Student: A glutamine on one helix of my target, a YruB-family glutaredoxin-like protein from Eubacteriales, lies against the light chain of an antibody Fv.

The target sequence is MIKVYSVEWCGPCNKVKKYLESKSIPYEAVIVADAKEDRDIVEQISGQRSVPVTTINDQVIIGFDKQKIDAALATLDK

The starting Fv is VH: EVQLVESGGGLVQPGKSLKLSCEASGFTFSSFTIHWVRQAPGRGLESVAYINDDGSSTKYADAVKGRFTVSRDNAKNLLFLQMNILKSEDTAMYYCARYQLNSHYWGQGTMVTVSS VL: DIQMTQSPSSLPASLGDRVTINCQASQDIGNFLNWYQQKPGKAPKLLIYYASRLADGVPSRFSGSGSGRDSSFTISSLESEDIGSYYCQQRHNGQATFGPGTKLEIK

Structure prediction before any mutation:
Amino acid sequence: MIKVYSVEWCGPCNKVKKYLESKSIPYEAVIVADAKEDRDIVEQISGQRSVPVTTINDQVIIGFDKQKIDAALATLDK
Amino acid sequence: EVQLVESGGGLVQPGKSLKLSCEASGFTFSSFTIHWVRQAPGRGLESVAYINDDGSSTKYADAVKGRFTVSRDNAKNLLFLQMNILKSEDTAMYYCARYQLNSHYWGQGTMVTVSS
Amino acid sequence: DIQMTQSPSSLPASLGDRVTINCQASQDIGNFLNWYQQKPGKAPKLLIYYASRLADGVPSRFSGSGSGRDSSFTISSLESEDIGSYYCQQRHNGQATFGPGTKLEIK
């Protein structure tokens, strides 16, 4: 239900993962290619190729954005 | 709020040129692939062109290849479509659009009419 | 380049009918297929994304299915407000190609 598209050495990606972990929220880490041009799945989901990209019930959050993550998390029980 | 606003449409004669603009706001424009889509009166939707985040990759529909050029000015949040050697079949409403998984953002469109 | 086809091109139907529109891609697009409704003079409205997922605020009588090259869109019981044109769109690549459309008319 929650996925984090990331590369292994991405600082902002780790911030997203640690933020979700601090809230005890399970997620799937989806590792994508190091080169932006090889990240077709990230483009297909978000319209751009930078990571992290987080999906929460198909809501798309680009980058480490606590406000948008919190807003999307609030919709999970609806 | 994500907003896309097209401008520059109008009446032009065949063989002439016209440049369309799309002004973006409410998102980090420079990070996104942006699309031009058109619809001739009474006809279906047609993807015309797209341009990636820094402008290094562009694509065109076969019908406009060699005549249209898409470009962007990321400092000004502007997308452009230079339309050369216009033909009557280019008559359409032109939209700029940004896509993501569960939502799409379209402008209101700008009408281009190519007529003698 | 990915080419999209749709059938039928025109579809007269009666209120309460189950309506099905088909879409075919020239190559495998996985589940990256959308369905749009367009009313005359209006911008397109997203109904279905990721082949089968209902967009926010869209009535449950609309549904989508399929993957790969073949997808379908169904209205379970046609209502008068469903008149309009329907388009599939692939999002597998940046071309984001639309199908040619289906005009849905109430008899």

How is the site arranged?

Tutor: That glutamine is Gln44. Its helix includes Glu43 and Ile45 and leads into a loop carrying Gly47 and Gln48, with Asp58 and Ile62 nearby. Binder residues are marked HC or LC for heavy or light chain, numbered sequentially along each; unmarked residues are the target's. All structures and outcomes here come from computation and are experimentally untested. Each mutant is compared with the template, the best design so far.

Student: Is LC Phe32Tyr, in CDR-L1, expected to increase affinity?

Tutor: No, a decrease is expected. Phenylalanine rests against Ile41 and Gln44, whereas tyrosine keeps only Gln44. The added hydroxyl may be unwelcome beside the nonpolar Ile41. The starting design remains the template.

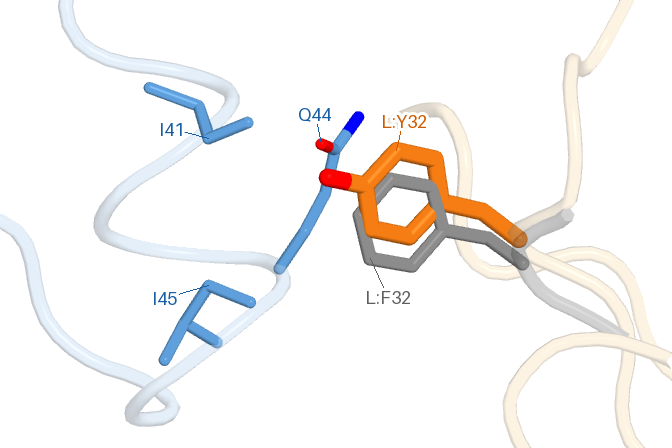
LC Phe32Tyr beside Ile41, Gln44 and Ile45, with the old side chain gray, the new one orange and target residues blue. Throughout, dashed lines are the polar contacts of just the one model drawn; the text goes by what most predictions agree on, which may be fewer bonds.

Student: Which way does binding move with HC Ser31Ile, in CDR-H1?

Tutor: Upward, in the prediction. Serine only grazes Gln48, while isoleucine packs against it, probably burying more surface. This mutant becomes the template.

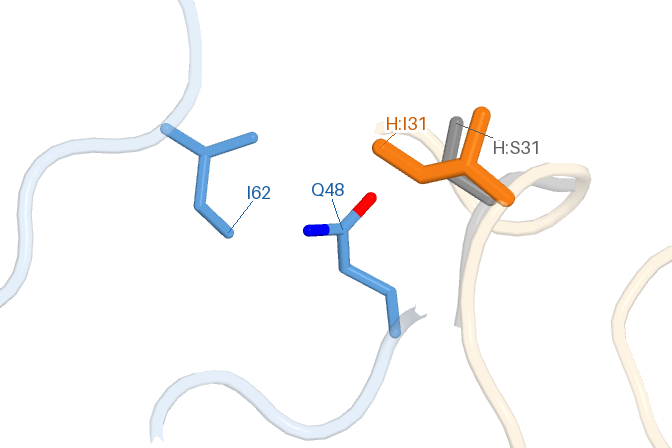
HC Ser31Ile with Gln48 and Ile62.

Student: Say we engineer LC Ile29Thr into CDR-L1. Gain, loss or no real change?

Tutor: A predicted gain, and the mutation is kept. Neither residue makes steady contact with the target, but HC Tyr50 now packs against Glu43 and hydrogen-bonds to it. The effect seems indirect, and the contacts don't show how it arises.

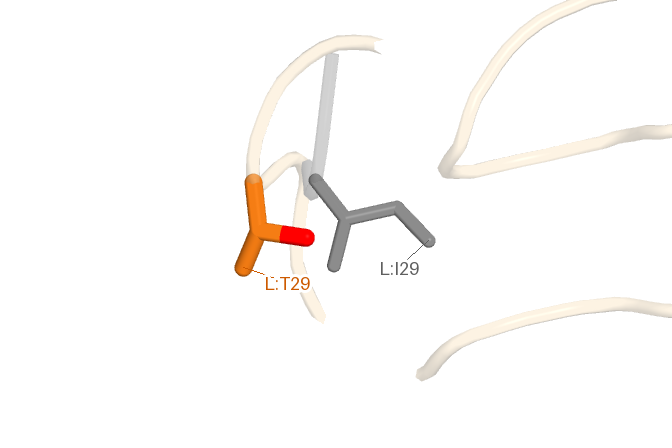
LC Ile29Thr, with no target residue close enough to draw.

Student: How does HC Asn102Leu, in CDR-H3, alter the interaction?

Tutor: The modelled interaction is greatly diminished. Asparagine lies against Asp58 and hydrogen-bonds to its backbone; leucine has no polar group for that and hardly reaches it. HC Tyr50 also loses Glu43, though HC Leu101 picks up Val60.

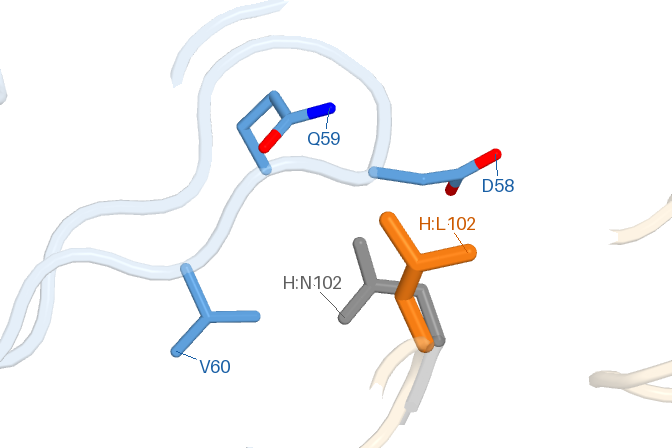
HC Asn102Leu near Asp58, Gln59 and Val60.

Student: Up, down or flat after HC Asn102Ile?

Tutor: Far down, as computed. Isoleucine does pack against Asp58, but the hydrogen bond is again missing, which suggests that contact alone cannot replace it. HC Asn102 stays.

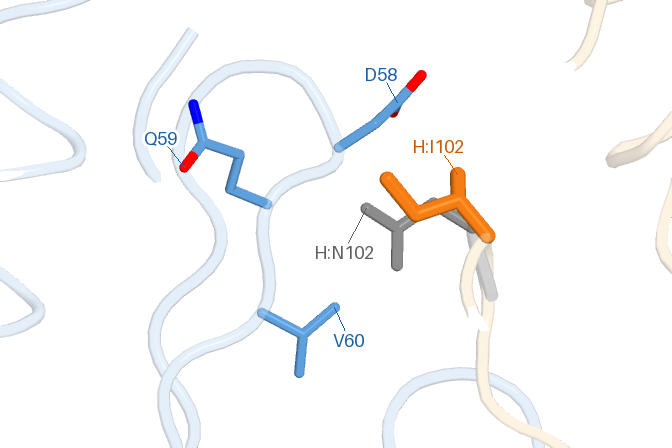
HC Asn102Ile near Asp58, Gln59 and Val60.

Student: A colleague thinks HC Gln100His, in the same loop, binds more poorly than the template. Is that so?

Tutor: The prediction agrees, by a wide margin. Histidine keeps glutamine's contact with Ser46 and adds Val60, as does HC Leu101, while LC Arg91 gains a salt bridge to Glu43. However, HC Thr33 and HC Tyr50 both lose their hydrogen bonds to Glu43. The ring may shift the interface at their expense.

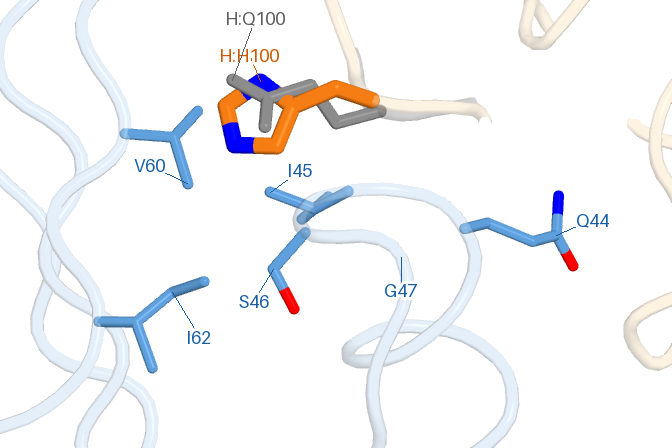
HC Gln100His with Ser46, Val60 and neighboring target residues.

Student: Should we expect higher affinity from HC Thr33Ser, in CDR-H1?

Tutor: Yes, an increase is expected. Serine gives up threonine's packing against Glu43 but keeps the hydrogen bond to it, along with the backbone-to-backbone bond to Gly47. The backbone of LC Asn93 also gains a bond to Asp40. Dropping the methyl perhaps lets the Fv settle better. This is the new template.

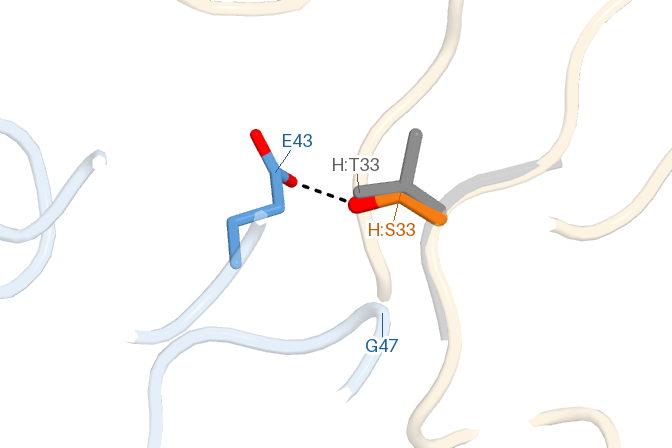
HC Thr33Ser with Glu43 and Gly47.

Student: In which direction does HC Ser33Gly take binding?

Tutor: Steeply downward, in the model. The backbone bond to Gly47 survives, but no hydroxyl remains for Glu43. LC Arg91 gains a bond to the Glu43 backbone, while LC Asn93 stops packing against Asp40. The hydroxyl appears to be the useful part of this side chain, so serine stays.

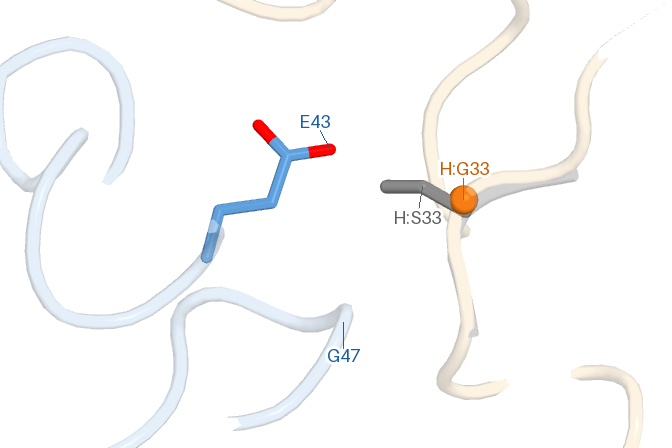
HC Ser33Gly with Glu43 and Gly47.

Student: Suppose we introduce LC Phe32Ile. Do we gain or lose?

Tutor: A large loss is predicted. In this template the ring spans Ile41, Gln44 and Ile45, but isoleucine reaches only Gln44, and LC Asn93 again loses its packing on Asp40. Being hydrophobic seems insufficient without the ring's reach.

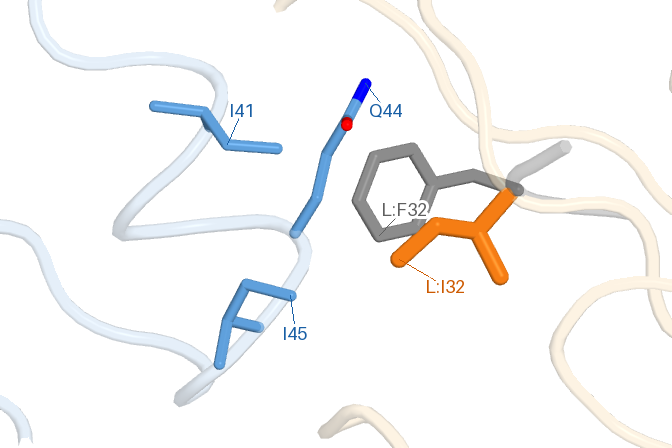
LC Phe32Ile beside Ile41, Gln44 and Ile45.

Student: What does LC Arg91Tyr, in CDR-L3, do to the interaction?

Tutor: It weakens the predicted interaction greatly. Arginine bonds to Gln44 through its own backbone, and its side chain bonds to the Gln44 backbone. Tyrosine keeps the former and swaps the latter for packing, apparently a poor exchange. LC Asn93 also loses its bond to Asp40.

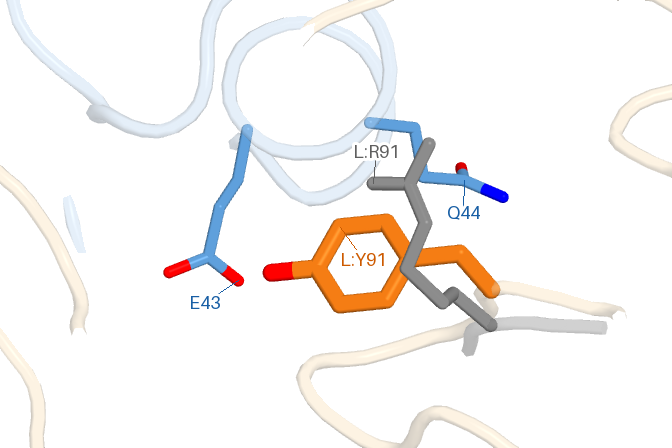
LC Arg91Tyr with Glu43 and Gln44.

Student: Is binding up, down or flat with HC Phe32Gly, in CDR-H1?

Tutor: Sharply down, by prediction. The ring covers Gly47, Gln48 and Ile62, whereas glycine just brushes the first two. New hydrogen bonds run from HC Ser33 to the Gly47 backbone and from HC Arg98 and HC Gln100 to the Ser46 backbone, but they seem unable to replace that buried surface.

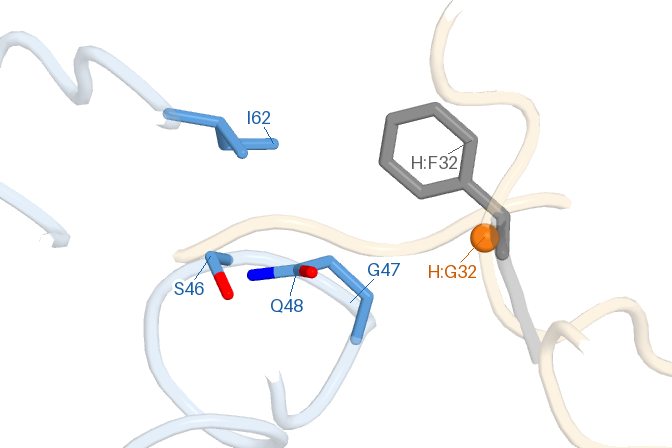
HC Phe32Gly with Ser46, Gly47, Gln48 and Ile62.

Student: My colleague suspects that HC Tyr50Asn, in CDR-H2, binds less well than the template. Do you agree?

Tutor: Yes, it is predicted to be weaker. Tyrosine both packs against Glu43 and hydrogen-bonds to it. Asparagine, polar but presumably too short, makes no lasting target contact. HC Gln100 gains Val60, while LC Asn93 loses its bond to Asp40.

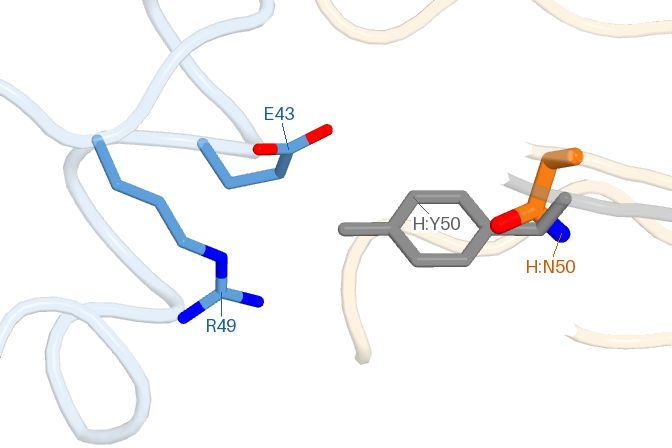
HC Tyr50Asn with Glu43 and Arg49.

Student: Would LC Phe32Thr be expected to raise affinity?

Tutor: No, a large decrease is expected. Threonine holds Gln44 but lets go of Ile41 and Ile45. Tyrosine and isoleucine also kept only Gln44, so reaching the target's nonpolar side chains probably explains phenylalanine's advantage.

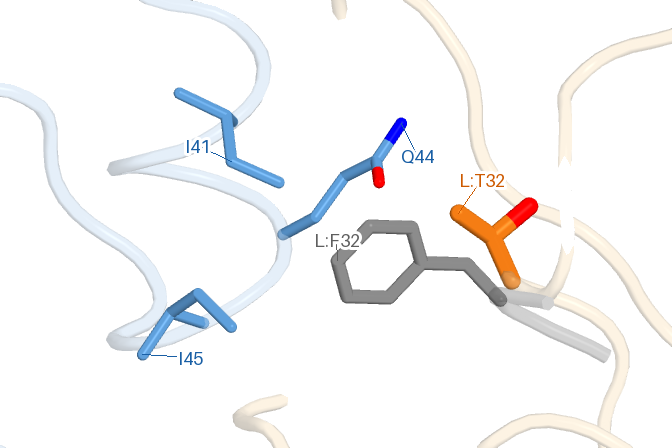
LC Phe32Thr beside Ile41, Gln44 and Ile45.

Student: Which way does binding go for HC Phe32Asp?

Tutor: Computed binding deteriorates greatly. Aspartate only skims Ser46, Gly47, Gln48 and Ile62, and its charge is likely a poor match for the surface the ring covered. HC Gln100 and LC Arg91 gain bonds to the target's backbone, while LC Asn93 loses packing on Asp40. As with glycine, new polar contacts do not seem to compensate.

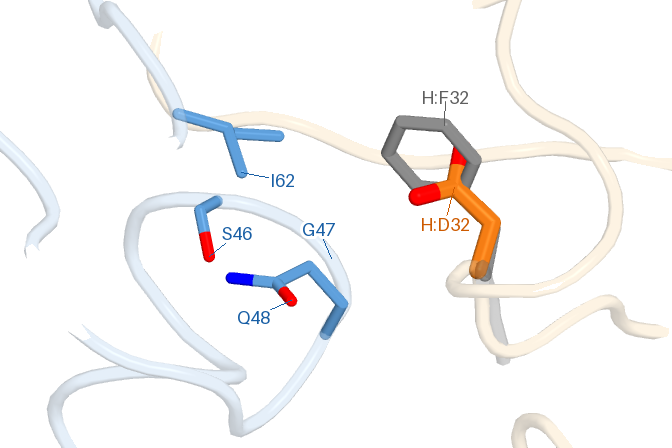
HC Phe32Asp with Ser46, Gly47, Gln48 and Ile62.

Student: Say we put in HC Asn102Thr. Gain, loss or neither?

Tutor: A predicted loss, though milder than leucine or isoleucine gave on an earlier template. Threonine packs against Asp58 without making asparagine's bond to its backbone. Polarity may soften the penalty, but the bond seems to need the amide's geometry.

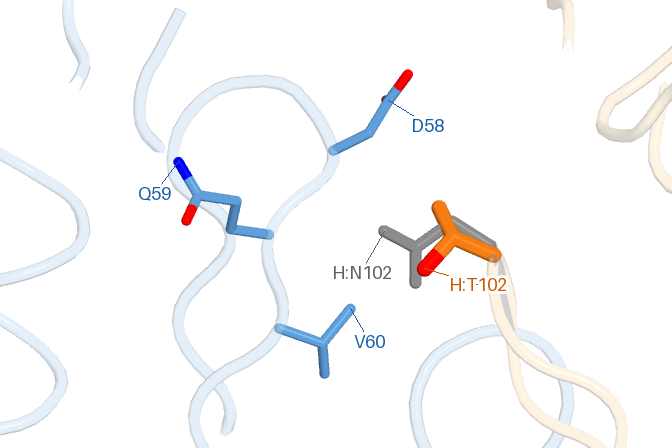
HC Asn102Thr near Asp58, Gln59 and Val60.

Student: How is the interaction altered by LC Arg91Glu?

Tutor: It is much diminished in the model. The residue's own backbone still bonds to Gln44, but a carboxylate cannot donate a hydrogen bond to a backbone carbonyl as arginine can. It may also be repelled by Glu43. Tyrosine loses the same bond, which points to its importance.

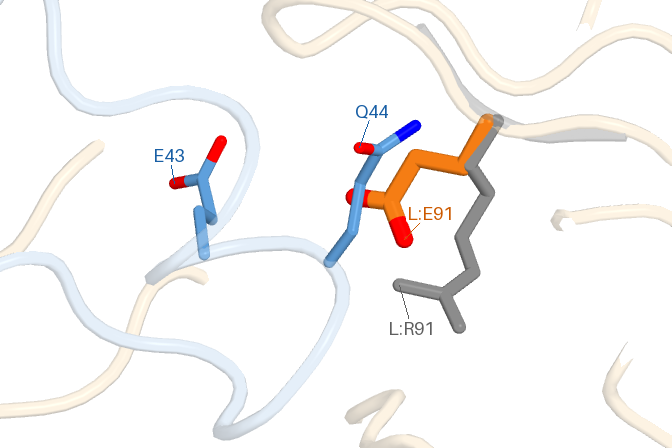
LC Arg91Glu with Glu43 and Gln44.

Student: After HC Leu101Thr, in CDR-H3: up, down or flat?

Tutor: The prediction is far down. Leucine makes backbone-to-backbone bonds with Gln44 and Ile45 and packs against Ile45 and Asp58. Threonine keeps the bond with Ile45 and adds another from its hydroxyl, but loses the Gln44 bond and that packing. LC Asn93 also lets go of Asp40. Nonpolar bulk seems worth more here than the new hydrogen bond.

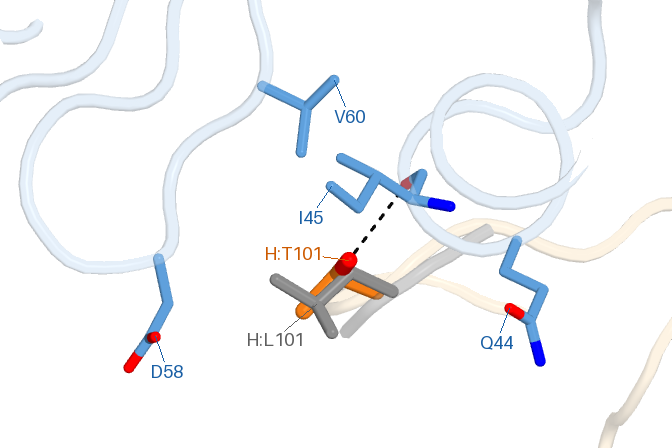
HC Leu101Thr with Gln44, Ile45, Asp58 and Val60.

Student: Is my colleague right that HC Leu101Lys binds more poorly than the template?

Tutor: Yes, far more poorly, as predicted. Lysine preserves the backbone bonds and the contact with Ile45, but loses Asp58 and forms no salt bridge with it. Placing a charge beside Ile45 may be costly, although the small change in contacts doesn't fully explain so large a drop.

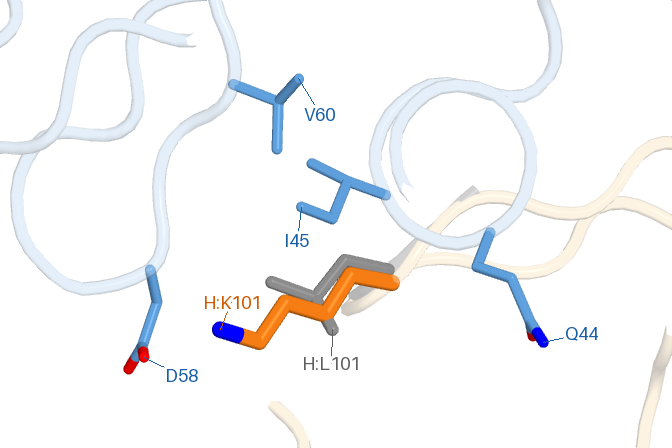
HC Leu101Lys with Gln44, Ile45, Asp58 and Val60.

Student: Which design is best overall?

Tutor: The one carrying HC Ser31Ile, LC Ile29Thr and HC Thr33Ser. It is predicted to bind far better than the starting Fv, and its interface is modelled with confidence.

Its sequence is VH: EVQLVESGGGLVQPGKSLKLSCEASGFTFSIFSIHWVRQAPGRGLESVAYINDDGSSTKYADAVKGRFTVSRDNAKNLLFLQMNILKSEDTAMYYCARYQLNSHYWGQGTMVTVSS VL: DIQMTQSPSSLPASLGDRVTINCQASQDTGNFLNWYQQKPGKAPKLLIYYASRLADGVPSRFSGSGSGRDSSFTISSLESEDIGSYYCQQRHNGQATFGPGTKLEIK

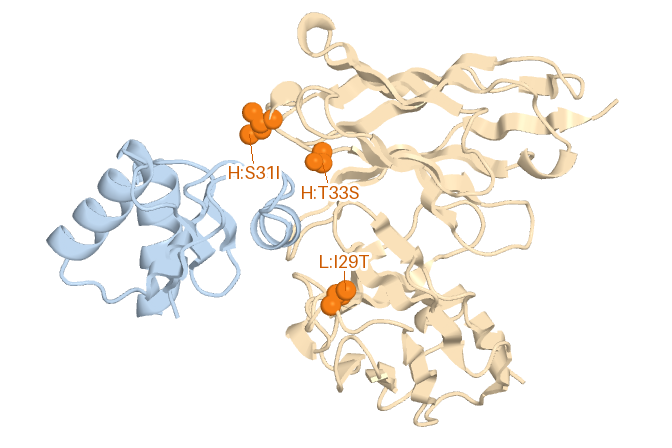
The whole final complex, with the target pale blue, the binder pale orange and side chains that differ from the start as orange spheres.

Student: So what does this target want from a binder?

Tutor: The predictions favor phenylalanine in two places: LC Phe32 over Ile41, Gln44 and Ile45, and HC Phe32 over Gly47, Gln48 and Ile62. They also favor branched, nonpolar side chains at HC Leu101, against Ile45 and Asp58, and at HC Ile31, which rests on Ile62 in the final model.

Around these, they favor well-placed hydrogen-bond donors: HC Ser33 and HC Tyr50 for Glu43, LC Arg91 for the Gln44 backbone, and HC Asn102 for the Asp58 backbone. Glutamine is preferred to histidine at HC 100, and threonine to isoleucine at LC 29, away from the target. HC Asp53 pairs with Lys36, and LC Tyr49 and LC Arg53 hold Asp58, but no mutant tests their contribution.

The predictions argue against shrinking either phenylalanine, adding a hydroxyl to the LC ring, putting charge at HC 32 or HC 101, and trading those hydrogen bonds for packing alone.